Designing a minibinder for an actinomycete McjB domain protein

The target is a microcin J25-processing protein McjB C-terminal domain-containing protein from Actinomycetes, possibly represented here by a single domain.

Target sequence: MTTPSALVRPSDVPFPRRLAARLALAVAFPLALLPPHRLRAVLAVLRRGAAPASYERAGAARRAVCAVSLYCAGPRGCLPRSLGTALLCRFGGCWPTWCTGVRKVPPFSAHAWVEAEGRPVDEGVPDDYFGRLLTVAPGPSPRKRPLP

Starting binder, 79 residues: DEEETEAEKAARYAALVSKLIKAAREAANSDDNDEPKPRLRAAVTALSDYMKENNDPGVEDYIDAISLEDLIDFLFKIA

Folding the sequences together gives this model.
Amino acid sequence: MTTPSALVRPSDVPFPRRLAARLALAVAFPLALLPPHRLRAVLAVLRRGAAPASYERAGAARRAVCAVSLYCAGPRGCLPRSLGTALLCRFGGCWPTWCTGVRKVPPFSAHAWVEAEGRPVDEGVPDDYFGRLLTVAPGPSPRKRPLP
Amino acid sequence: DEEETEAEKAARYAALVSKLIKAAREAANSDDNDEPKPRLRAAVTALSDYMKENNDPGVEDYIDAISLEDLIDFLFKIA
Repeated sequence: MTTPSALVRPSDVPFPRRLAARLALAVAFPLALLPPHRLRAVLAVLRRGAAPASYERAGAARRAVCAVSLYCAGPRGCLPRSLGTALLCRFGGCWPTWCTGVRKVPPFSAHAWVEAEGRPVDEGVPDDYFGRLLTVAPGPSPRKRPLP
Repeated sequence: DEEETEAEKAARYAALVSKLIKAAREAANSDDNDEPKPRLRAAVTALSDYMKENNDPGVEDYIDAISLEDLIDFLFKIA
């Protein structure tokens, strides 16, 4: 018996998470239409005040986005998937490093993804598989300075 | 008679991608002077030539990509 077990069903993600993921995608899809320089500028503003996302939180956000959007789960959906993941993390007060880039091995291909703790989140590739072109990392926060 | 090994092909590809990334970052950071766009165009051309040598059609759509915006827009469209 063959099942589409590779799909993340909506019932596997709690309803409040699915709602938040849908709201994040409602913003992510329009953002994906922006020219790259405007997109980077918008994301640089949105990341303000957010703590760096853990790998676990970024992964959970990525899974939630894929659970509510078959397009984002598919091979052509990496841009809105990556944006939705970052925005869903932002709703929770954190930010992964949003990345775009190219494969370092043939064949040539462009990709968009997020990183946390210095490595790609749930991309199924080695940490150095992609070469980054455009990134928006978490910004430093004055509140994170150690107290004396 | 000596064909390039698969390891040598991968190393050339990696070097070309590194040059592309460097040129794209320079173009994004230095639009005011110097030659960031000519270096970006050269890097795209070299990668396209490599891909044609290896029957990889992925970069042929870059023929007129001459700016960081154009390159990134193209990359987003094929991603």

The target's site combines a loop running from K104 to F108, strand residues including V102, A110 and L134, and a helix bearing P36 and H37. Every structure and every effect on binding described here is predicted by computation, not measured. Each trial alters the best design so far, called the baseline.

Trial 1. What does Y13→D do in the binder's first helix?

Result: Predicted affinity is lower. Y13 lies against target K104, V105, P106 and F108, whereas the variant cannot be placed reliably. A short, charged aspartate probably cannot replace the ring's broad contact with this loop.

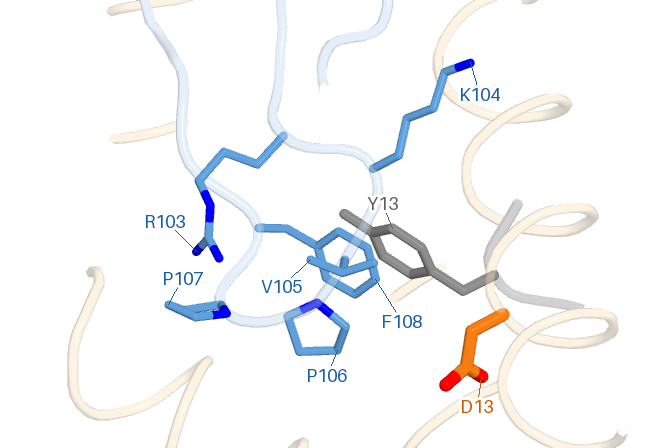
Y13→D beside target R103 to F108, with the old side chain gray, the new one orange and target residues blue. Here and below, any dashes link polar atoms that lie close in one sampled model; the text follows the consensus of the predictions, so the two can differ.

Trial 2. How does Y13→L + R25→Q fare in the same helix?

Result: It is inferior by the score, and its binding position is uncertain. Leucine is hydrophobic but lacks the ring, and glutamine replaces an arginine that hydrogen-bonds to the target's R132 backbone. Either replacement could be responsible.

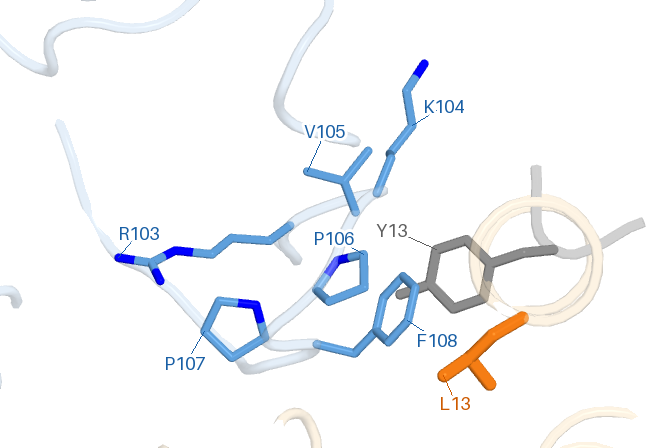
Y13→L beside target R103 to F108.

Trial 3. What follows from E69→A in the third helix?

Result: Predicted affinity is about the same, and the baseline stays. Alanine gives up a hydrogen bond to target H37 and only grazes P36, suggesting that this bond contributes little.

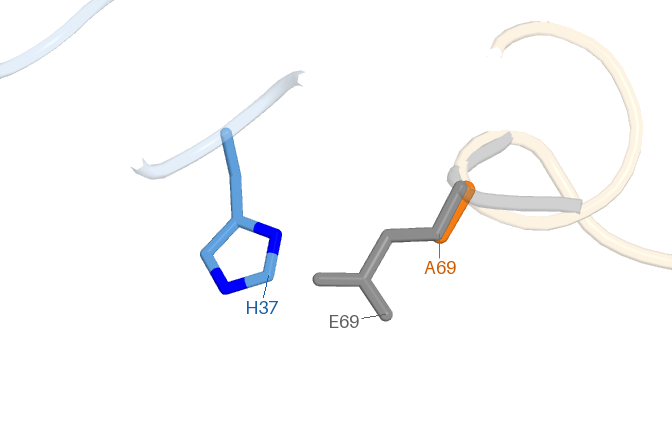
E69→A near target H37.

Trial 4. What about K9→Y + L47→F, in the first and second helices?

Result: Predicted affinity is higher, and both replacements enter the baseline. Y9 rests on target P106, where lysine had no steady partner, and F47 meets target F108 as leucine did. Aromatic rings plausibly suit both surfaces, though their contributions cannot be separated. The binder shifts: its A10 reaches P106, its L75 trades target A110 for L133, and its F76 leaves target L79.

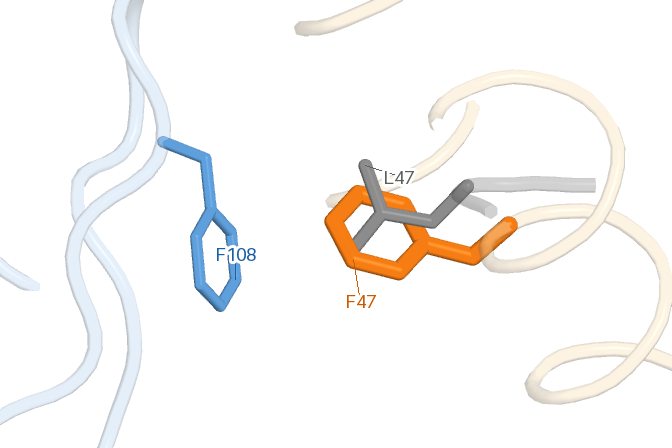
L47→F near target F108, with the old binder overlaid on the new pose.

Trial 5. What happens with K77→E + I78→T in the binder's tail?

Result: The pair is expected to enhance affinity and is carried forward. K77 only brushed target H37, while E77 contacts R40, plausibly helped by their opposite charges. Threonine gives up isoleucine's contact with target L134 and skims H37. Elsewhere, binder V17, D70 and F74 gain contacts with target K104, P36 and L39, respectively.

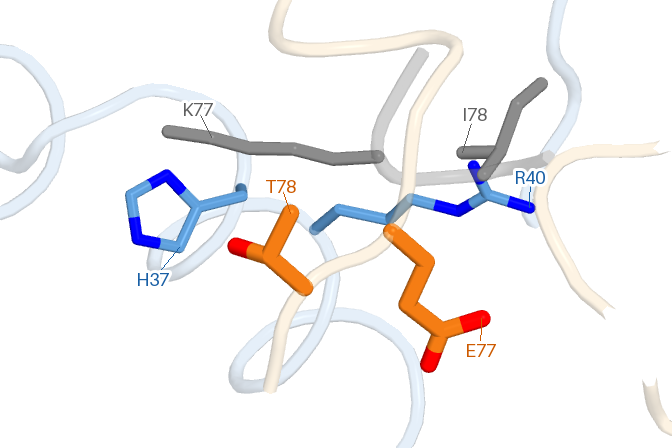
K77→E + I78→T near target H37 and R40, with the old binder overlaid on the new pose.

Trial 6. How does A24→L + L68→P, in the first and third helices, compare?

Result: It is inferior by the score. The binder sits differently, with L24 only grazing target L133, which alanine contacted, and position 68 moving from target F108 to L133. Proline may distort its helix, or leucine may be too bulky.

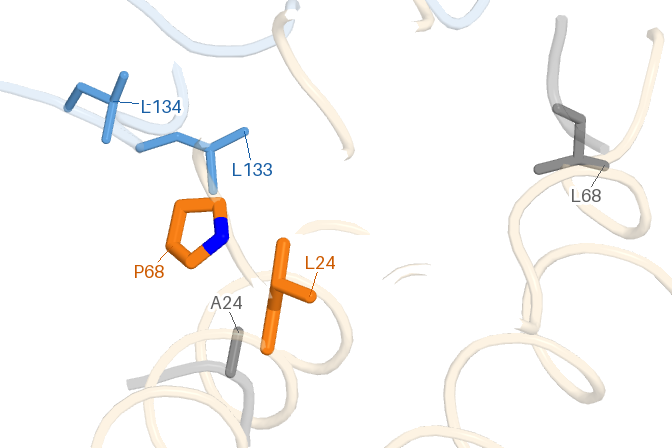
A24→L + L68→P near target L133 and L134, with the old binder overlaid on the new pose.

Trial 7. What does Y9→V + L20→K do in the first helix?

Result: Predicted affinity is far lower, and no dependable arrangement emerges. Valine removes the ring resting on target P106, while lysine puts a charge where leucine met the hydrophobic target L133. Both could hurt.

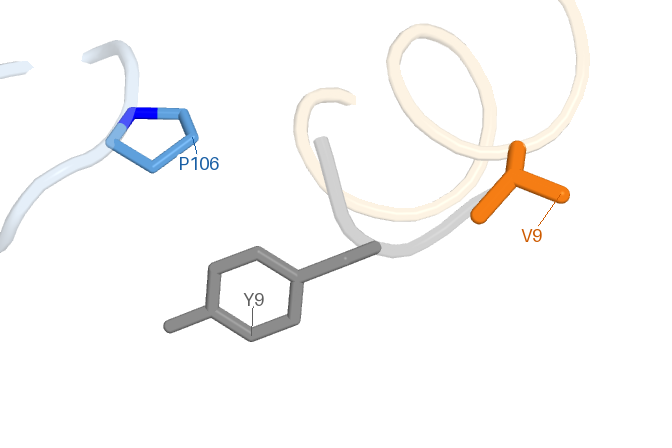
Y9→V near target P106, with the variant overlaid on the earlier pose.

Trial 8. What about A65→K + E77→K, in the loop before the third helix and the tail?

Result: The pair is expected to reduce affinity greatly, and the binder's placement is uncertain. A65 and E77 contacted target R76 and R40, so each lysine may be repelled by an arginine. Earlier designs accommodated K77, which casts suspicion on K65 without isolating it.

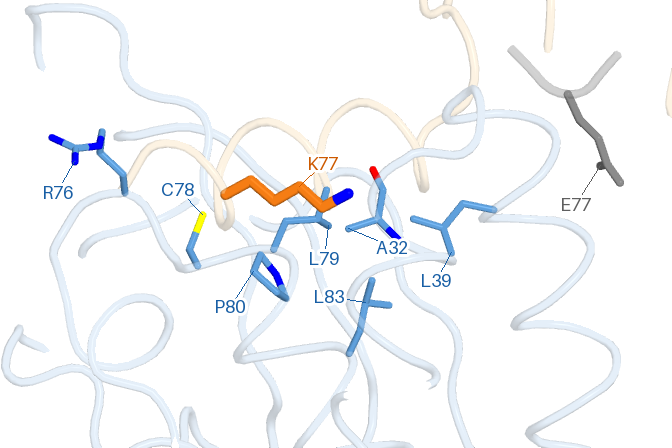
E77→K with target residues including L39, R76 and L79, the variant overlaid on the earlier pose.

Trial 9. How does Y62→F + D64→N fare in that same loop?

Result: It is far inferior by the score. D64 contacted target C78 and hydrogen-bonded to H111, but neutral asparagine holds neither, so the carboxylate may matter. F62 finds target F108, where tyrosine had no steady partner, yet the binder shifts and its V17, A24 and I66 lose target V102, L133 and A110.

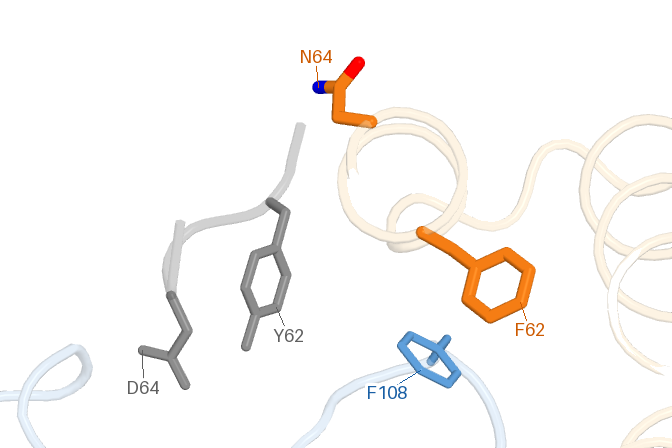
Y62→F + D64→N near target F108, with the old binder overlaid on the new pose.

Trial 10. What follows from I21→V + T78→M, in the first helix and tail?

Result: Predicted affinity is lower. The smaller valine keeps target G131 but loses L133. Methionine reaches target F108 as the binder shifts, and binder D56 loses its hold on P107 and F108, including a hydrogen bond. These losses may outweigh the new contact.

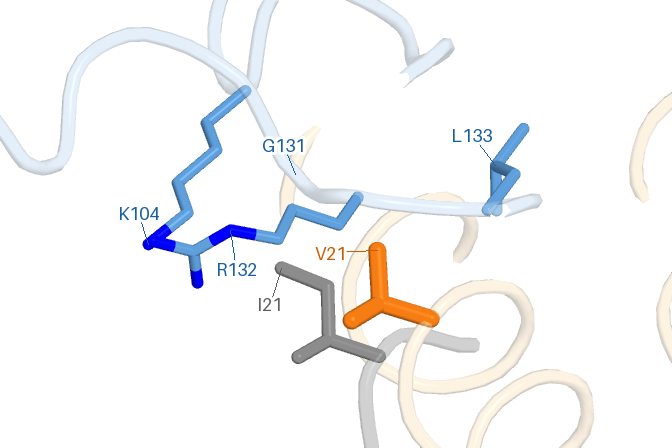
I21→V near target K104, G131, R132 and L133.

Trial 11. What happens with G58→V + I63→Q in the loop before the third helix?

Result: A large reduction in affinity is expected. Valine contacts target F108 more fully than glycine did, while glutamine loses isoleucine's light touch on P75 and R76. The binder shifts, separating its V17 from target K104 and its D56 from P107 and F108. The loop's shape may depend on glycine's flexibility or isoleucine's hydrophobic bulk.

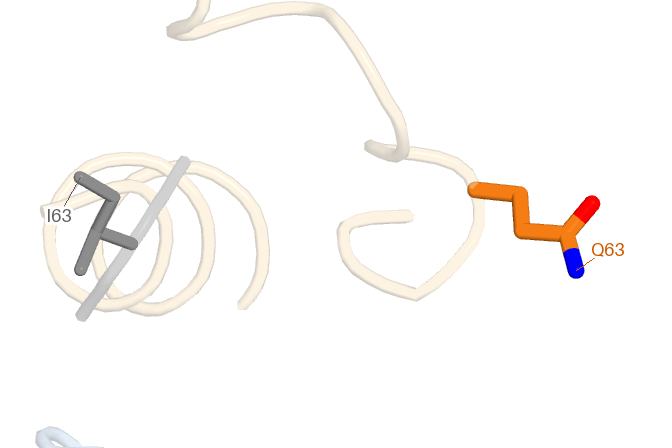
I63→Q, with the old binder overlaid on the new pose and no target residue close enough to draw.

Trial 12. What does A14→W do in the first helix?

Result: Predicted affinity is far lower. Alanine just reaches target K104, and the tryptophan variant has no reliable placement. There is probably too little room for so large a ring.

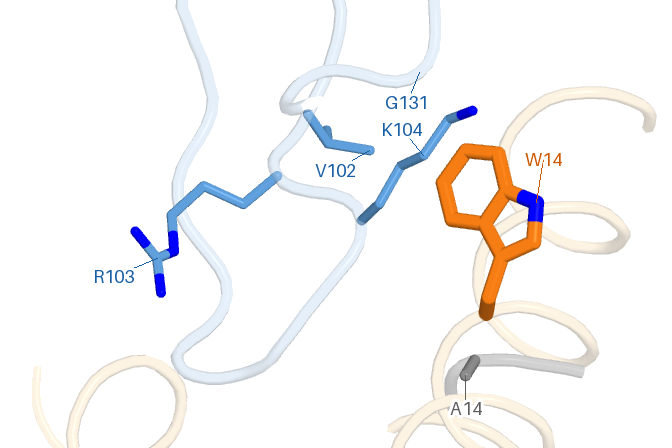
A14→W near target V102, R103, K104 and G131.

Trial 13. How does A79→Q, at the binder's last residue, compare?

Result: It is superior by the score and becomes the baseline. Neither residue contacts the target steadily, so direct contacts do not explain the outcome. Binder D73 gains a hydrogen bond to the target's H37 backbone, which may reflect an indirect effect.

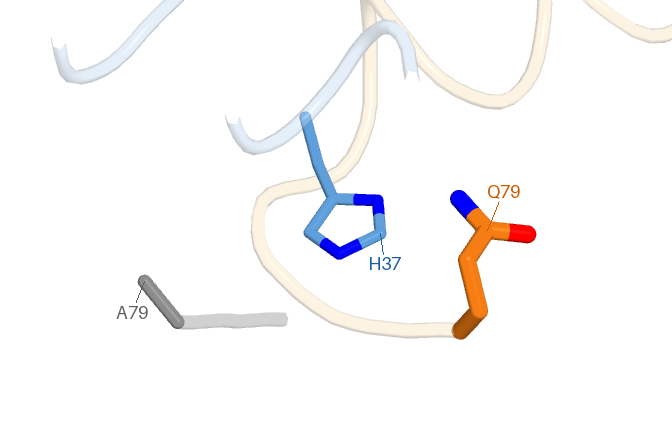
A79→Q near target H37, with the old binder overlaid on the new pose.

Trial 14. What about A27→F + E77→Y, in the first helix and tail?

Result: Predicted affinity is essentially unchanged, so neither is kept. Position 27 has no steady target contact either way. E77 only brushes target H37 and R40 in this baseline, whereas Y77 lies against both and A41, and its backbone hydrogen-bonds to R40. More contact need not improve a prediction.

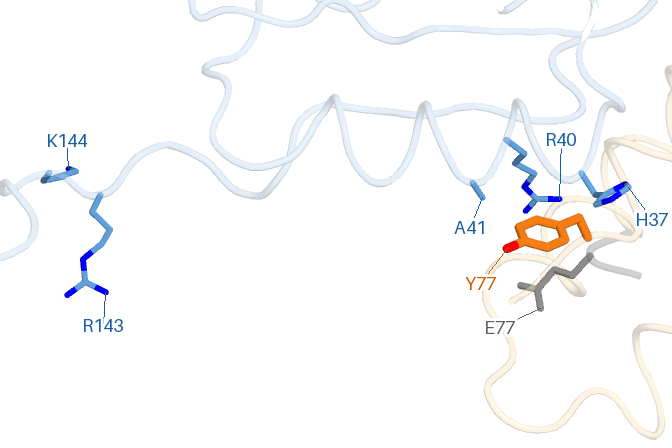
E77→Y near target H37, R40 and A41.

Trial 15. What does A14→W do with Q79 in place?

Result: It is again far inferior by the score. Tryptophan now contacts target K104, but the binder shifts. Its V17 loses target V102 and K104, and its Y62 loses a backbone hydrogen bond to R76, consistent with crowding.

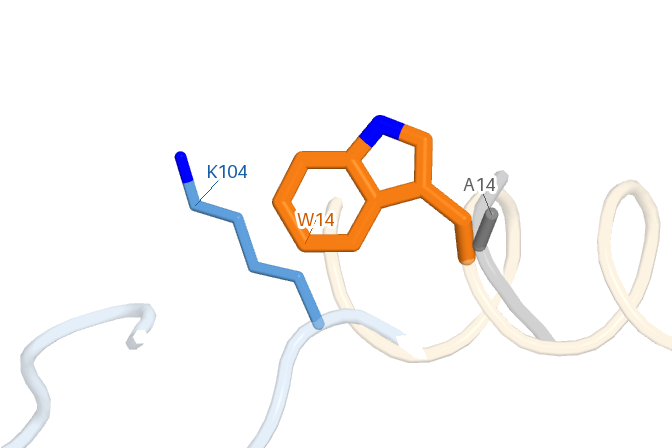
A14→W near target K104.

Trial 16. How does Y13→H + E77→W fare, in the first helix and tail?

Result: Predicted affinity is far lower, with no trustworthy placement. Y13 covers the target loop and hydrogen-bonds to the R103 backbone, a role the smaller histidine may not fill. Tryptophan replaces a glutamate lightly touching target H37 and R40. The earlier trials at position 13 point toward histidine as the cause, but W77 may contribute.

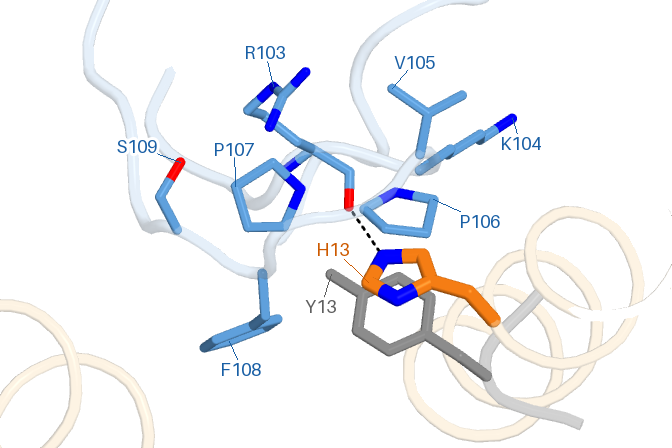
Y13→H beside target R103 to S109.

The best design comes from trial 13 and carries K9→Y + L47→F + K77→E + I78→T + A79→Q. Its predicted affinity is far higher than the starting design's, and its interface is modelled with confidence.

Final sequence: DEEETEAEYAARYAALVSKLIKAAREAANSDDNDEPKPRLRAAVTAFSDYMKENNDPGVEDYIDAISLEDLIDFLFETQ

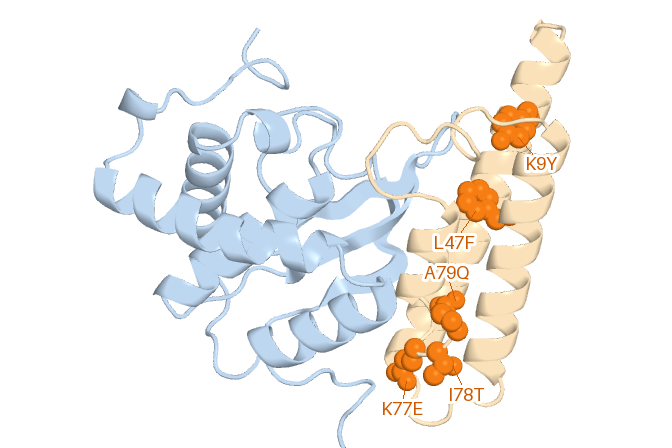
The final complex, with the target pale blue, the binder pale orange and side chains that differ from the start as orange spheres.

The predictions favor aromatic and hydrophobic cover for the target's K104 to F108 loop: binder Y13 across it, Y9 on P106, and F47, M51 and L68 on F108. Nonpolar binder residues L20, I21 and A24 suit the target strand around G131 and L133. The binder's long loop supplies hydrogen bonds, from D56 to the target's F108 backbone and from D64 to S109 and H111. In the third helix, L71, F74 and L75 add hydrophobic contact while D73 bonds to target H37. Many of these positions are untested alone, so their roles are inferred.

The predictions disfavor replacing binder Y13 and putting a bulky residue at position 14. Paired replacements also caution against lysine facing target L133 or R76, proline in the third helix, and disturbing the binder's loop from G58 to A65. A new local contact tends to be a poor trade when the binder must give up established ones to make it.